Interviewer: The target is a Bacillales 8-oxo-dGTP diphosphatase: MQRVTNCILKHQNHILLLQKPSKGWYAMPGGKMEQGENIKESVIREFKEETGLYLMEPKLRGVFTMVKKEQYSLEKEWMMYTFFCDCFEGELLEQSKEGKLKWIPVEEVSNLPTAPSDKFIHQHLLHRQAILYGTFEYGADYQLTDYRFN

The starting design is a 73-residue minibinder: GEVYTEKSPLTRDQKRELYKRYLVNDEGYTAEEANAEFDSLYNYVMEEADDPFDADYDAALNRLKEVIRKGAQ

Predicted starting complex, target first:
Amino acid sequence: MQRVTNCILKHQNHILLLQKPSKGWYAMPGGKMEQGENIKESVIREFKEETGLYLMEPKLRGVFTMVKKEQYSLEKEWMMYTFFCDCFEGELLEQSKEGKLKWIPVEEVSNLPTAPSDKFIHQHLLHRQAILYGTFEYGADYQLTDYRFN
Amino acid sequence: GEVYTEKSPLTRDQKRELYKRYLVNDEGYTAEEANAEFDSLYNYVMEEADDPFDADYDAALNRLKEVIRKGAQ
Repeated sequence: MQRVTNCILKHQNHILLLQKPSKGWYAMPGGKMEQGENIKESVIREFKEETGLYLMEPKLRGVFTMVKKEQYSLEKEWMMYTFFCDCFEGELLEQSKEGKLKWIPVEEVSNLPTAPSDKFIHQHLLHRQAILYGTFEYGADYQLTDYRFN
Repeated sequence: GEVYTEKSPLTRDQKRELYKRYLVNDEGYTAEEANAEFDSLYNYVMEEADDPFDADYDAALNRLKEVIRKGAQ
């Protein structure tokens, strides 16, 4: 099963997001966990690779089973571990290989084009410190068809 | 050939066989070419891609789905 880590980095009432070039959608910086890493190592490495910033003490705030239903047994399931951080070192890259890095005001985030599940994840991570456990299920058309939290 | 239904999970080998069947029988591929294309797209979609909202992911997935569908007809 694939494992993915990402993080909301909050600074001065803004969060750092990556605008993907193909669809213009915003995503939390992160990526695929490598062999032998733990999830904290993964998110620190991925975030630095994509943004140039080193996260200082990121906190785990979300553990999600992600499901994409598909015909012909091509459905995909992965674990996503989402962190929150408000302390960092380094300088933001001028260009990221994955897209454009932008500091977004917290109050503007709900209006951005994002994956539908990100709406729930942003709402939780910006307002709660407890770990959210959840499952998000997408249909073949990329619609969020079901979700549940614990 | 076996008849596959949506009620039964397809294994990777069963998906490859449907994929190969169409390309070899109808599109002039060799078995080696069809298997190589399947394995490349399948590995990308199921193992390598980390963003299922990416256009490249969508294209690879749609190619897999279309060819498998035709092989199952």

How does it sit?

Designer: Its helices gather around the target loop carrying Glu70, Tyr72 and Leu74. A binder loop sets Pro52 against target Trp78, and Phe53 among target Trp25, Ala115, Tyr138 and Tyr142. Every structure here, and every gain, loss or unchanged result, is computed rather than measured. Each variant is compared with the template, the best design so far.

Interviewer: So if I introduce D50N/P52L, does predicted binding go down?

Designer: Yes, sharply. In the binder loop, Asp50 rests on target Lys32, while Pro52 touches target Trp78 and hydrogen-bonds through its backbone to Tyr142. The variant has no reliable placement, and neither substitution can be singled out.

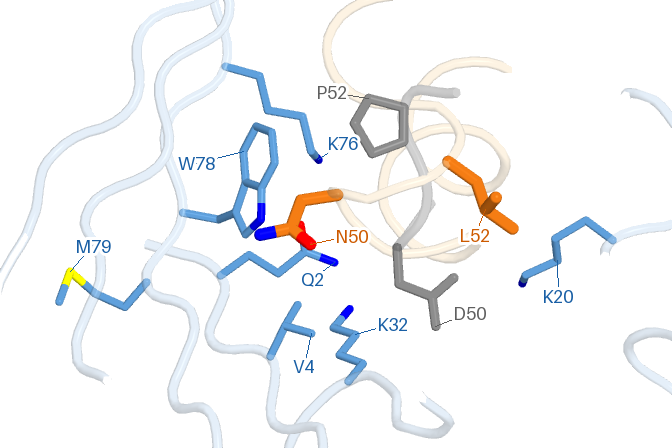
D50N/P52L overlaid on the template's pose, with old side chains gray, new ones orange and target residues blue, including Lys32 and Trp78. Throughout, dashed lines are the polar contacts of just the one model drawn; the text goes by what most predictions agree on, which may be fewer bonds.

Interviewer: Can I order K15Q/K65Q without worrying about losing binding?

Designer: No, predicted binding falls steeply, with no dependable pose. Lys15 in helix 1 bonds to target Ser73's backbone, and Lys65 in helix 3 forms a salt bridge with target Glu70. Losing that charge pair may contribute.

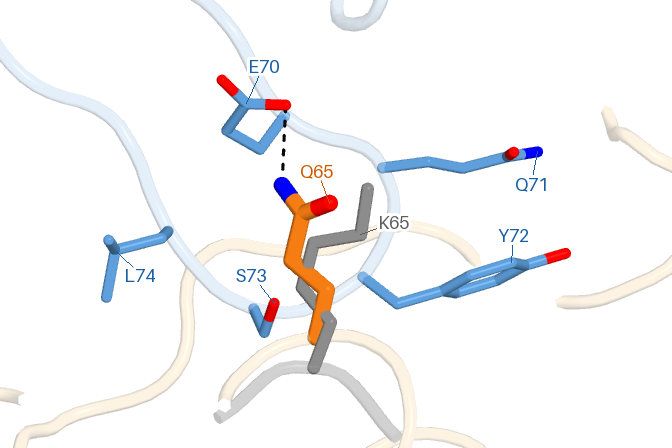
K65Q beside target Glu70 and Tyr72.

Interviewer: Up, down or flat: how does E47N/L61Q affect predicted binding?

Designer: Flat. Position 47 in helix 2 keeps its backbone bond to target Lys32. In helix 3, Gln61 gives up leucine's packing on target Glu70 but still touches Leu74 and bonds to its backbone. Gains and losses elsewhere may cancel, and the template stays.

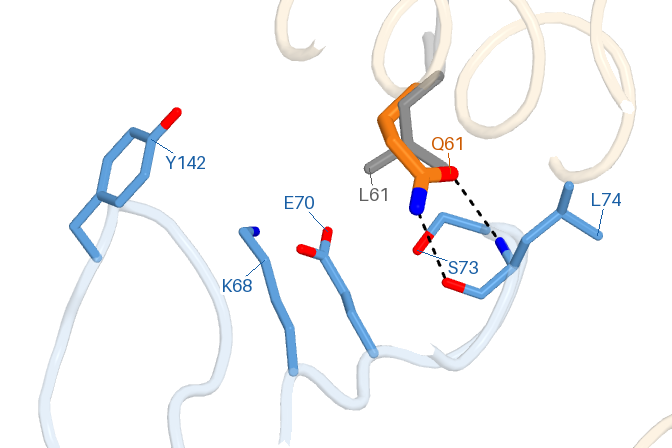
L61Q near target Glu70 and Leu74.

Interviewer: In the model, does A49P tighten or loosen the complex?

Designer: It loosens it greatly, leaving the pose uncertain. The backbone of binder Ala49 hydrogen-bonds to target Gln2. Proline lacks an amide hydrogen and restricts the backbone, which plausibly disrupts this loop.

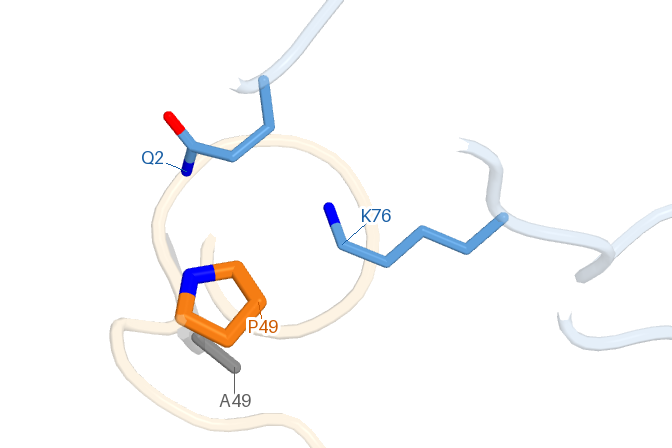
A49P with target Gln2 and Lys76.

Interviewer: If I introduce F53M/L61H, does predicted binding drop?

Designer: Yes, heavily, and no convincing pose emerges. Binder Phe53 loses the ring that fits a largely aromatic pocket, while binder Leu61, against target Glu70 and Leu74, becomes more polar. Either could be responsible.

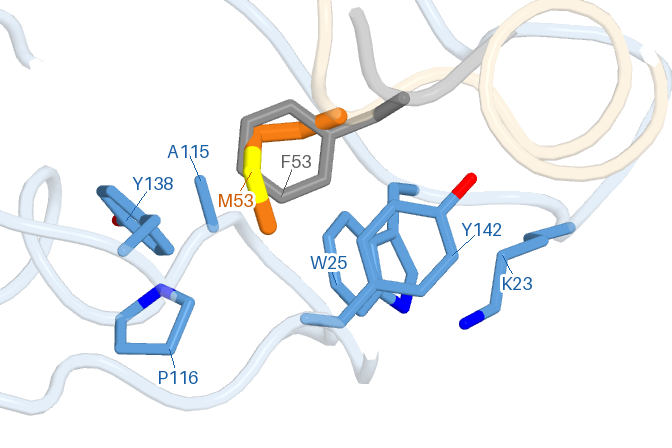
F53M among target Trp25, Ala115, Tyr138 and Tyr142.

Interviewer: Can I order K15H/D58I and expect to keep binding?

Designer: No, expect a large drop. Binder Lys15 contacts target Ser73 and Leu74, and Asp58 in helix 3 hydrogen-bonds to target Tyr142. Isoleucine's side chain cannot make that bond, though without a trustworthy pose the cause remains open.

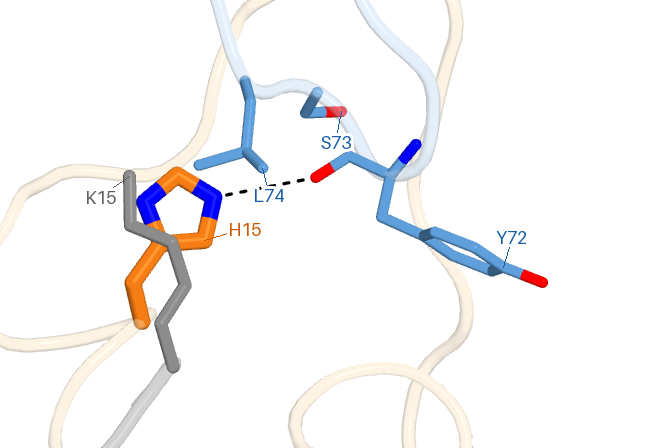
K15H beside target Tyr72, Ser73 and Leu74.

Interviewer: Up, down or flat: what is predicted for I68M/A72I?

Designer: Up. In helix 3, Met68 lies against target Tyr72 as isoleucine did, and binder Ile72 now reaches that ring, where alanine made no lasting contact. More nonpolar coverage probably helps. Binder Ala55 also gains a backbone bond to target Ser22. Both substitutions enter the template.

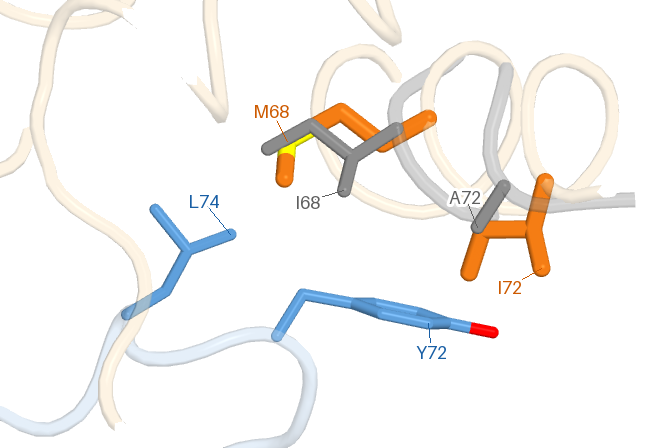
I68M/A72I with target Tyr72 and Leu74.

Interviewer: Does E47H/K65R tighten or loosen the modelled complex?

Designer: It loosens it. Binder His47 keeps the backbone bond to target Lys32, and binder Arg65 keeps the salt bridge to target Glu70 and the packing on Tyr72. The bond from binder Ala55 disappears, but the local contacts don't explain the decline.

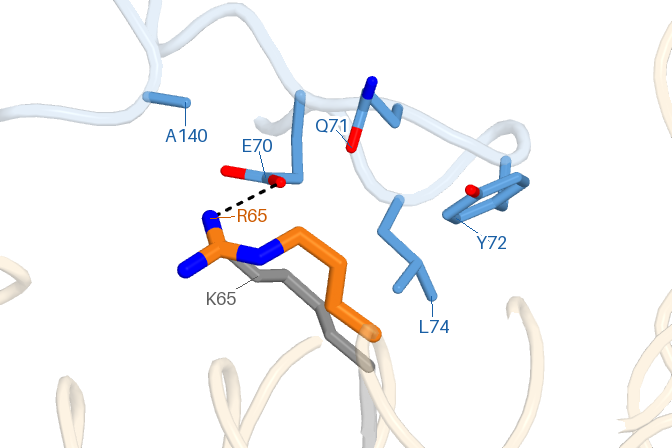
K65R near target Glu70 and Tyr72.

Interviewer: So with K15G/D54R, does predicted binding go down?

Designer: Yes, a long way. Binder Gly15 loses lysine's hold on target Ser73 and Leu74, while loop position 54 only grazes the target before and after. Backbone bonds from helix 2 to target Lys32 and Lys76 also vanish. Glycine may destabilize helix 1, but its effect isn't isolated.

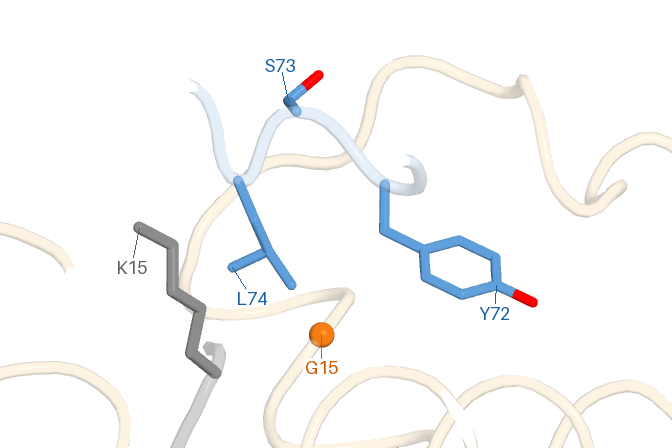
K15G beside target Ser73 and Leu74.

Interviewer: Can I order K15L without sacrificing binding?

Designer: Yes, binding is predicted to hold steady. Binder Leu15 trades lysine's contacts with target Ser73 and Leu74 for packing on Tyr72, which may offset the missing hydrogen bond. The template keeps lysine.

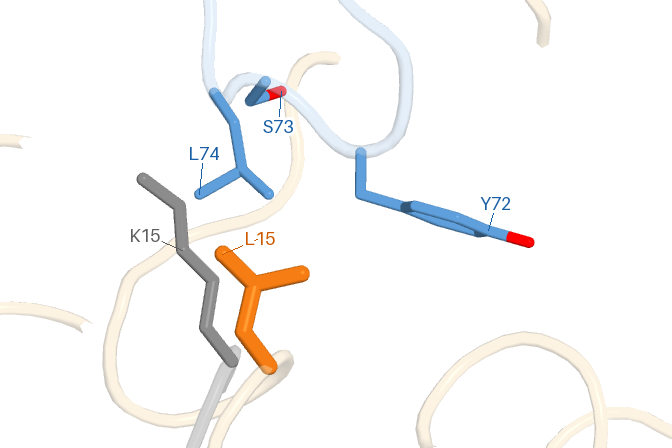
K15L with target Tyr72, Ser73 and Leu74.

Interviewer: Up, down or flat for K65N/I72W?

Designer: Far down in the prediction, with no credible pose. Asparagine cannot reproduce binder Lys65's salt bridge to target Glu70, and tryptophan may be too bulky where binder Ile72 meets target Tyr72. Both could matter.

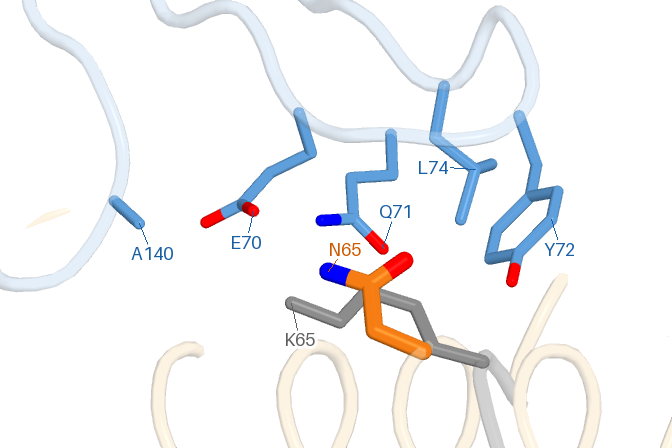
K65N near target Glu70 and Tyr72.

Interviewer: In the model, does L61K tighten or loosen the complex?

Designer: It loosens it, and the binder shifts. Binder Lys61 pairs with target Glu70 and bonds to Tyr142, but leaves Leu74 and sits near the target's positive Lys68. Repulsion and lost packing seem to outweigh the new polar contacts.

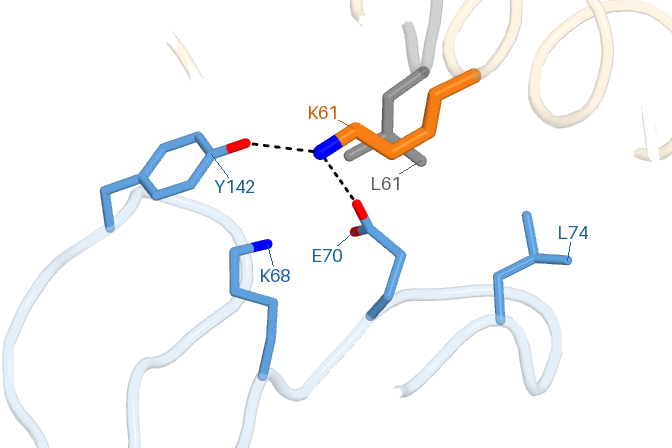
L61K among target Lys68, Glu70, Leu74 and Tyr142.

Interviewer: If I introduce R12K/D51S, does predicted binding fall?

Designer: No, it holds about level. Position 12 in helix 1 has no persistent target contact either way. Binder Ser51 loses aspartate's salt bridge to target Lys20, suggesting that this pair is dispensable. Neither substitution is kept.

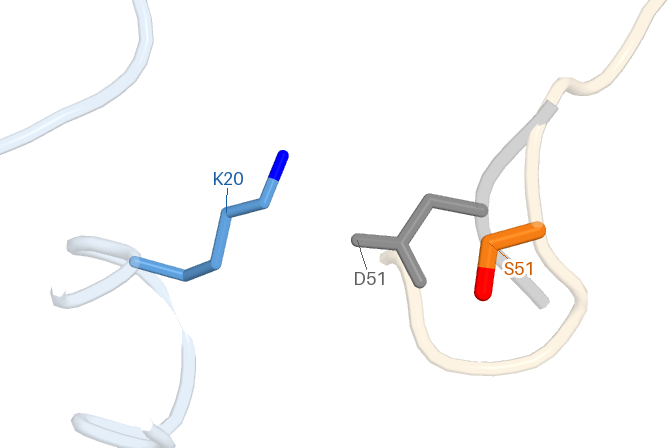
D51S beside target Lys20.

Interviewer: Can I order K15Q/L23M without worrying about binding?

Designer: Yes, predicted binding improves, and this becomes the template. Binder Gln15 gives up lysine's packing but hydrogen-bonds to the backbones of target Tyr72 and Ser73, a good match for an amide. Binder Glu6 also engages target Gln71 and Tyr72. Position 23 in helix 1 stays off the interface, though methionine could help indirectly. In hindsight, the K15Q/K65Q result points toward K65Q, although the template differs.

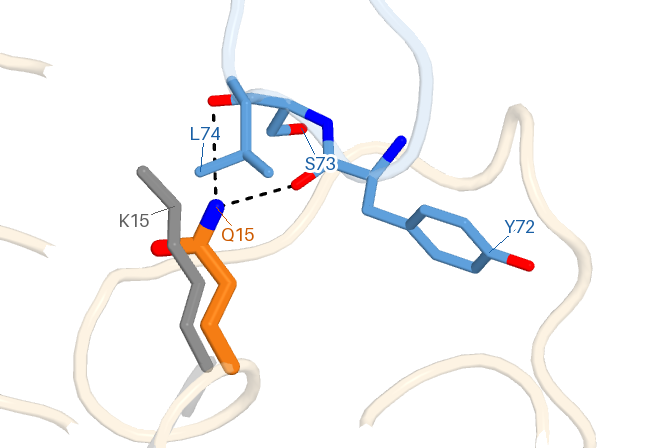
K15Q with target Tyr72 and Ser73.

Interviewer: Up, down or flat: how does P52V affect predicted binding?

Designer: Up, so it joins the template. Binder Val52 loses proline's backbone bond to target Tyr142 but nestles against Lys76 as well as Trp78. The backbones of binder Met46 and Ala49 gain bonds to target Lys76, and that of binder Glu47 to target Gln2. Valine may let the loop settle more closely.

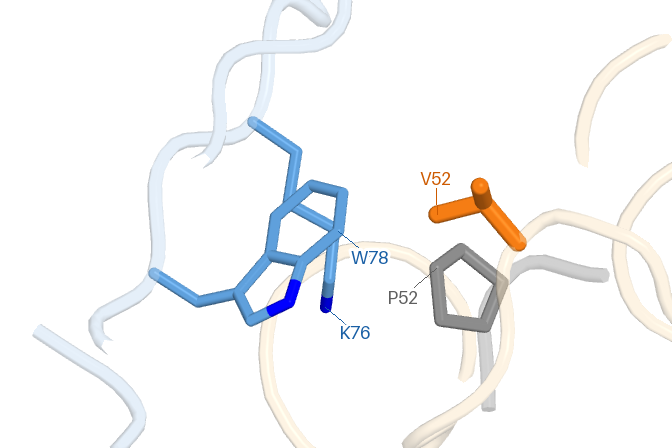
P52V beside target Lys76 and Trp78.

Interviewer: Does D50M tighten or loosen the computed complex?

Designer: It loosens it greatly. Binder Asp50 only brushes target Gln2, Val4, Gly31 and Lys32. Methionine instead lies against target Trp78, Tyr138 and Tyr142 in a shifted pose, and binder Gln15 and Met46 lose contacts. The aromatic patch may draw the greasy side chain in and pull the binder out of place.

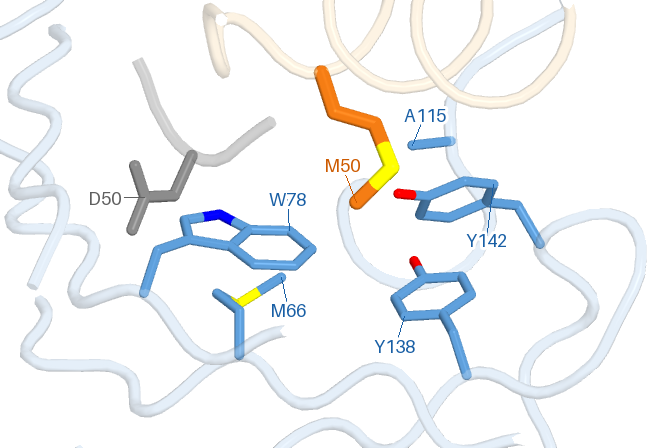
D50M with the old binder overlaid on the new pose, near target Trp78, Tyr138 and Tyr142.

Interviewer: If I introduce L61Y, does predicted binding go down?

Designer: Yes, severely, and the placement becomes unreliable. Binder Leu61 fits against target Glu70 and Leu74, where a tyrosine ring is probably too large.

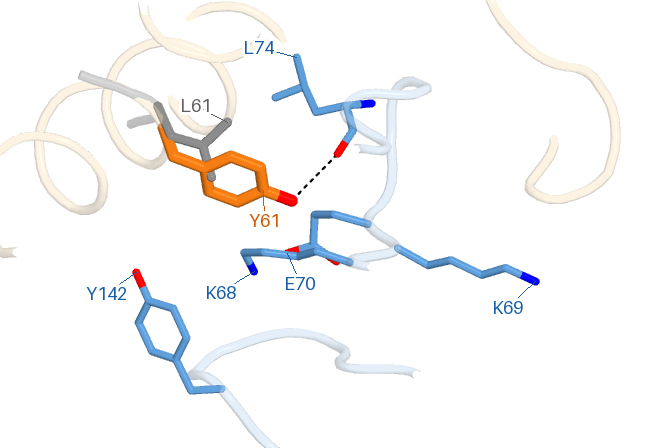
L61Y near target Lys68, Glu70 and Leu74.

Interviewer: Can I order E47N alone without losing binding?

Designer: Yes, binding is expected to stay about the same. Binder Asn47 retains the backbone bonds to target Gln2 and Lys32, which apparently don't need glutamate's charge. The template is unchanged.

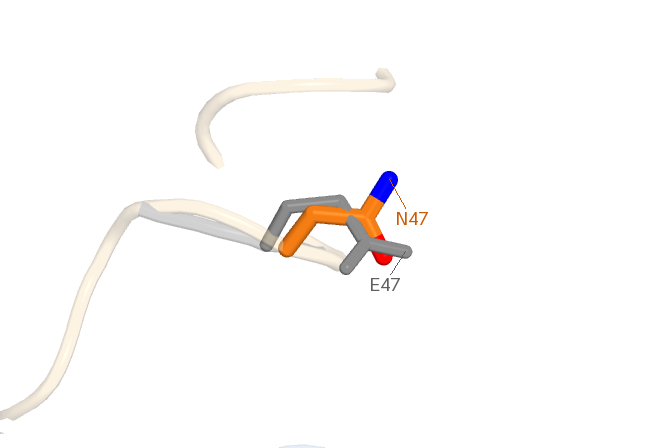
E47N, with no target residue close enough to be drawn.

Interviewer: Which design comes out best overall?

Designer: The one carrying K15Q/L23M/P52V/I68M/A72I, predicted to bind far better than the start, with a confidently modelled interface: GEVYTEKSPLTRDQQRELYKRYMVNDEGYTAEEANAEFDSLYNYVMEEADDVFDADYDAALNRLKEVMRKGIQ

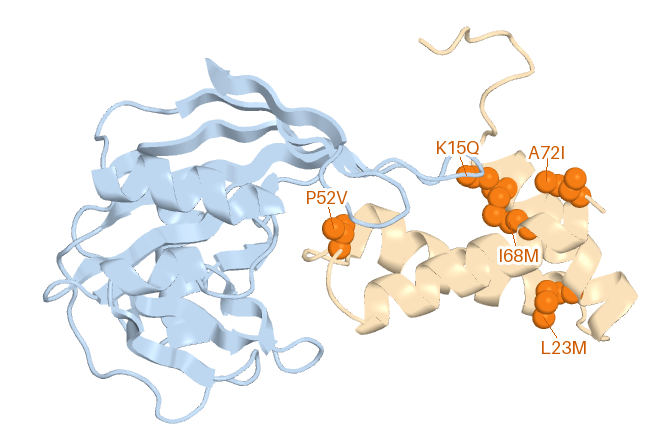
The final complex, with the target pale blue, the binder pale orange and the substituted side chains as orange spheres.

Interviewer: What does this target want from a binder?

Designer: The predictions favor nonpolar cover for the target's loop: binder Leu10, Met68 and Ile72 on target Tyr72, and binder Tyr42, Met46, Leu61 and Leu64 on target Leu74. Alongside, they favor an amide at binder position 15 for that loop's backbone, and lysine at 65 opposite target Glu70.

Elsewhere, they favor binder Val52 against target Lys76 and Trp78, with the binder's backbone from 45 to 49 free to hydrogen-bond. The best design also keeps Phe53 in the aromatic pocket and Asp58 bonded to target Tyr142, though neither is varied alone. The charges at binder positions 47 and 51 look optional.

In the binder, the predictions argue against proline at 49, methionine at 50, and tyrosine or lysine at 61. Glycine at 15 and loss of the charge at 65 also look risky, though that evidence comes only from paired substitutions.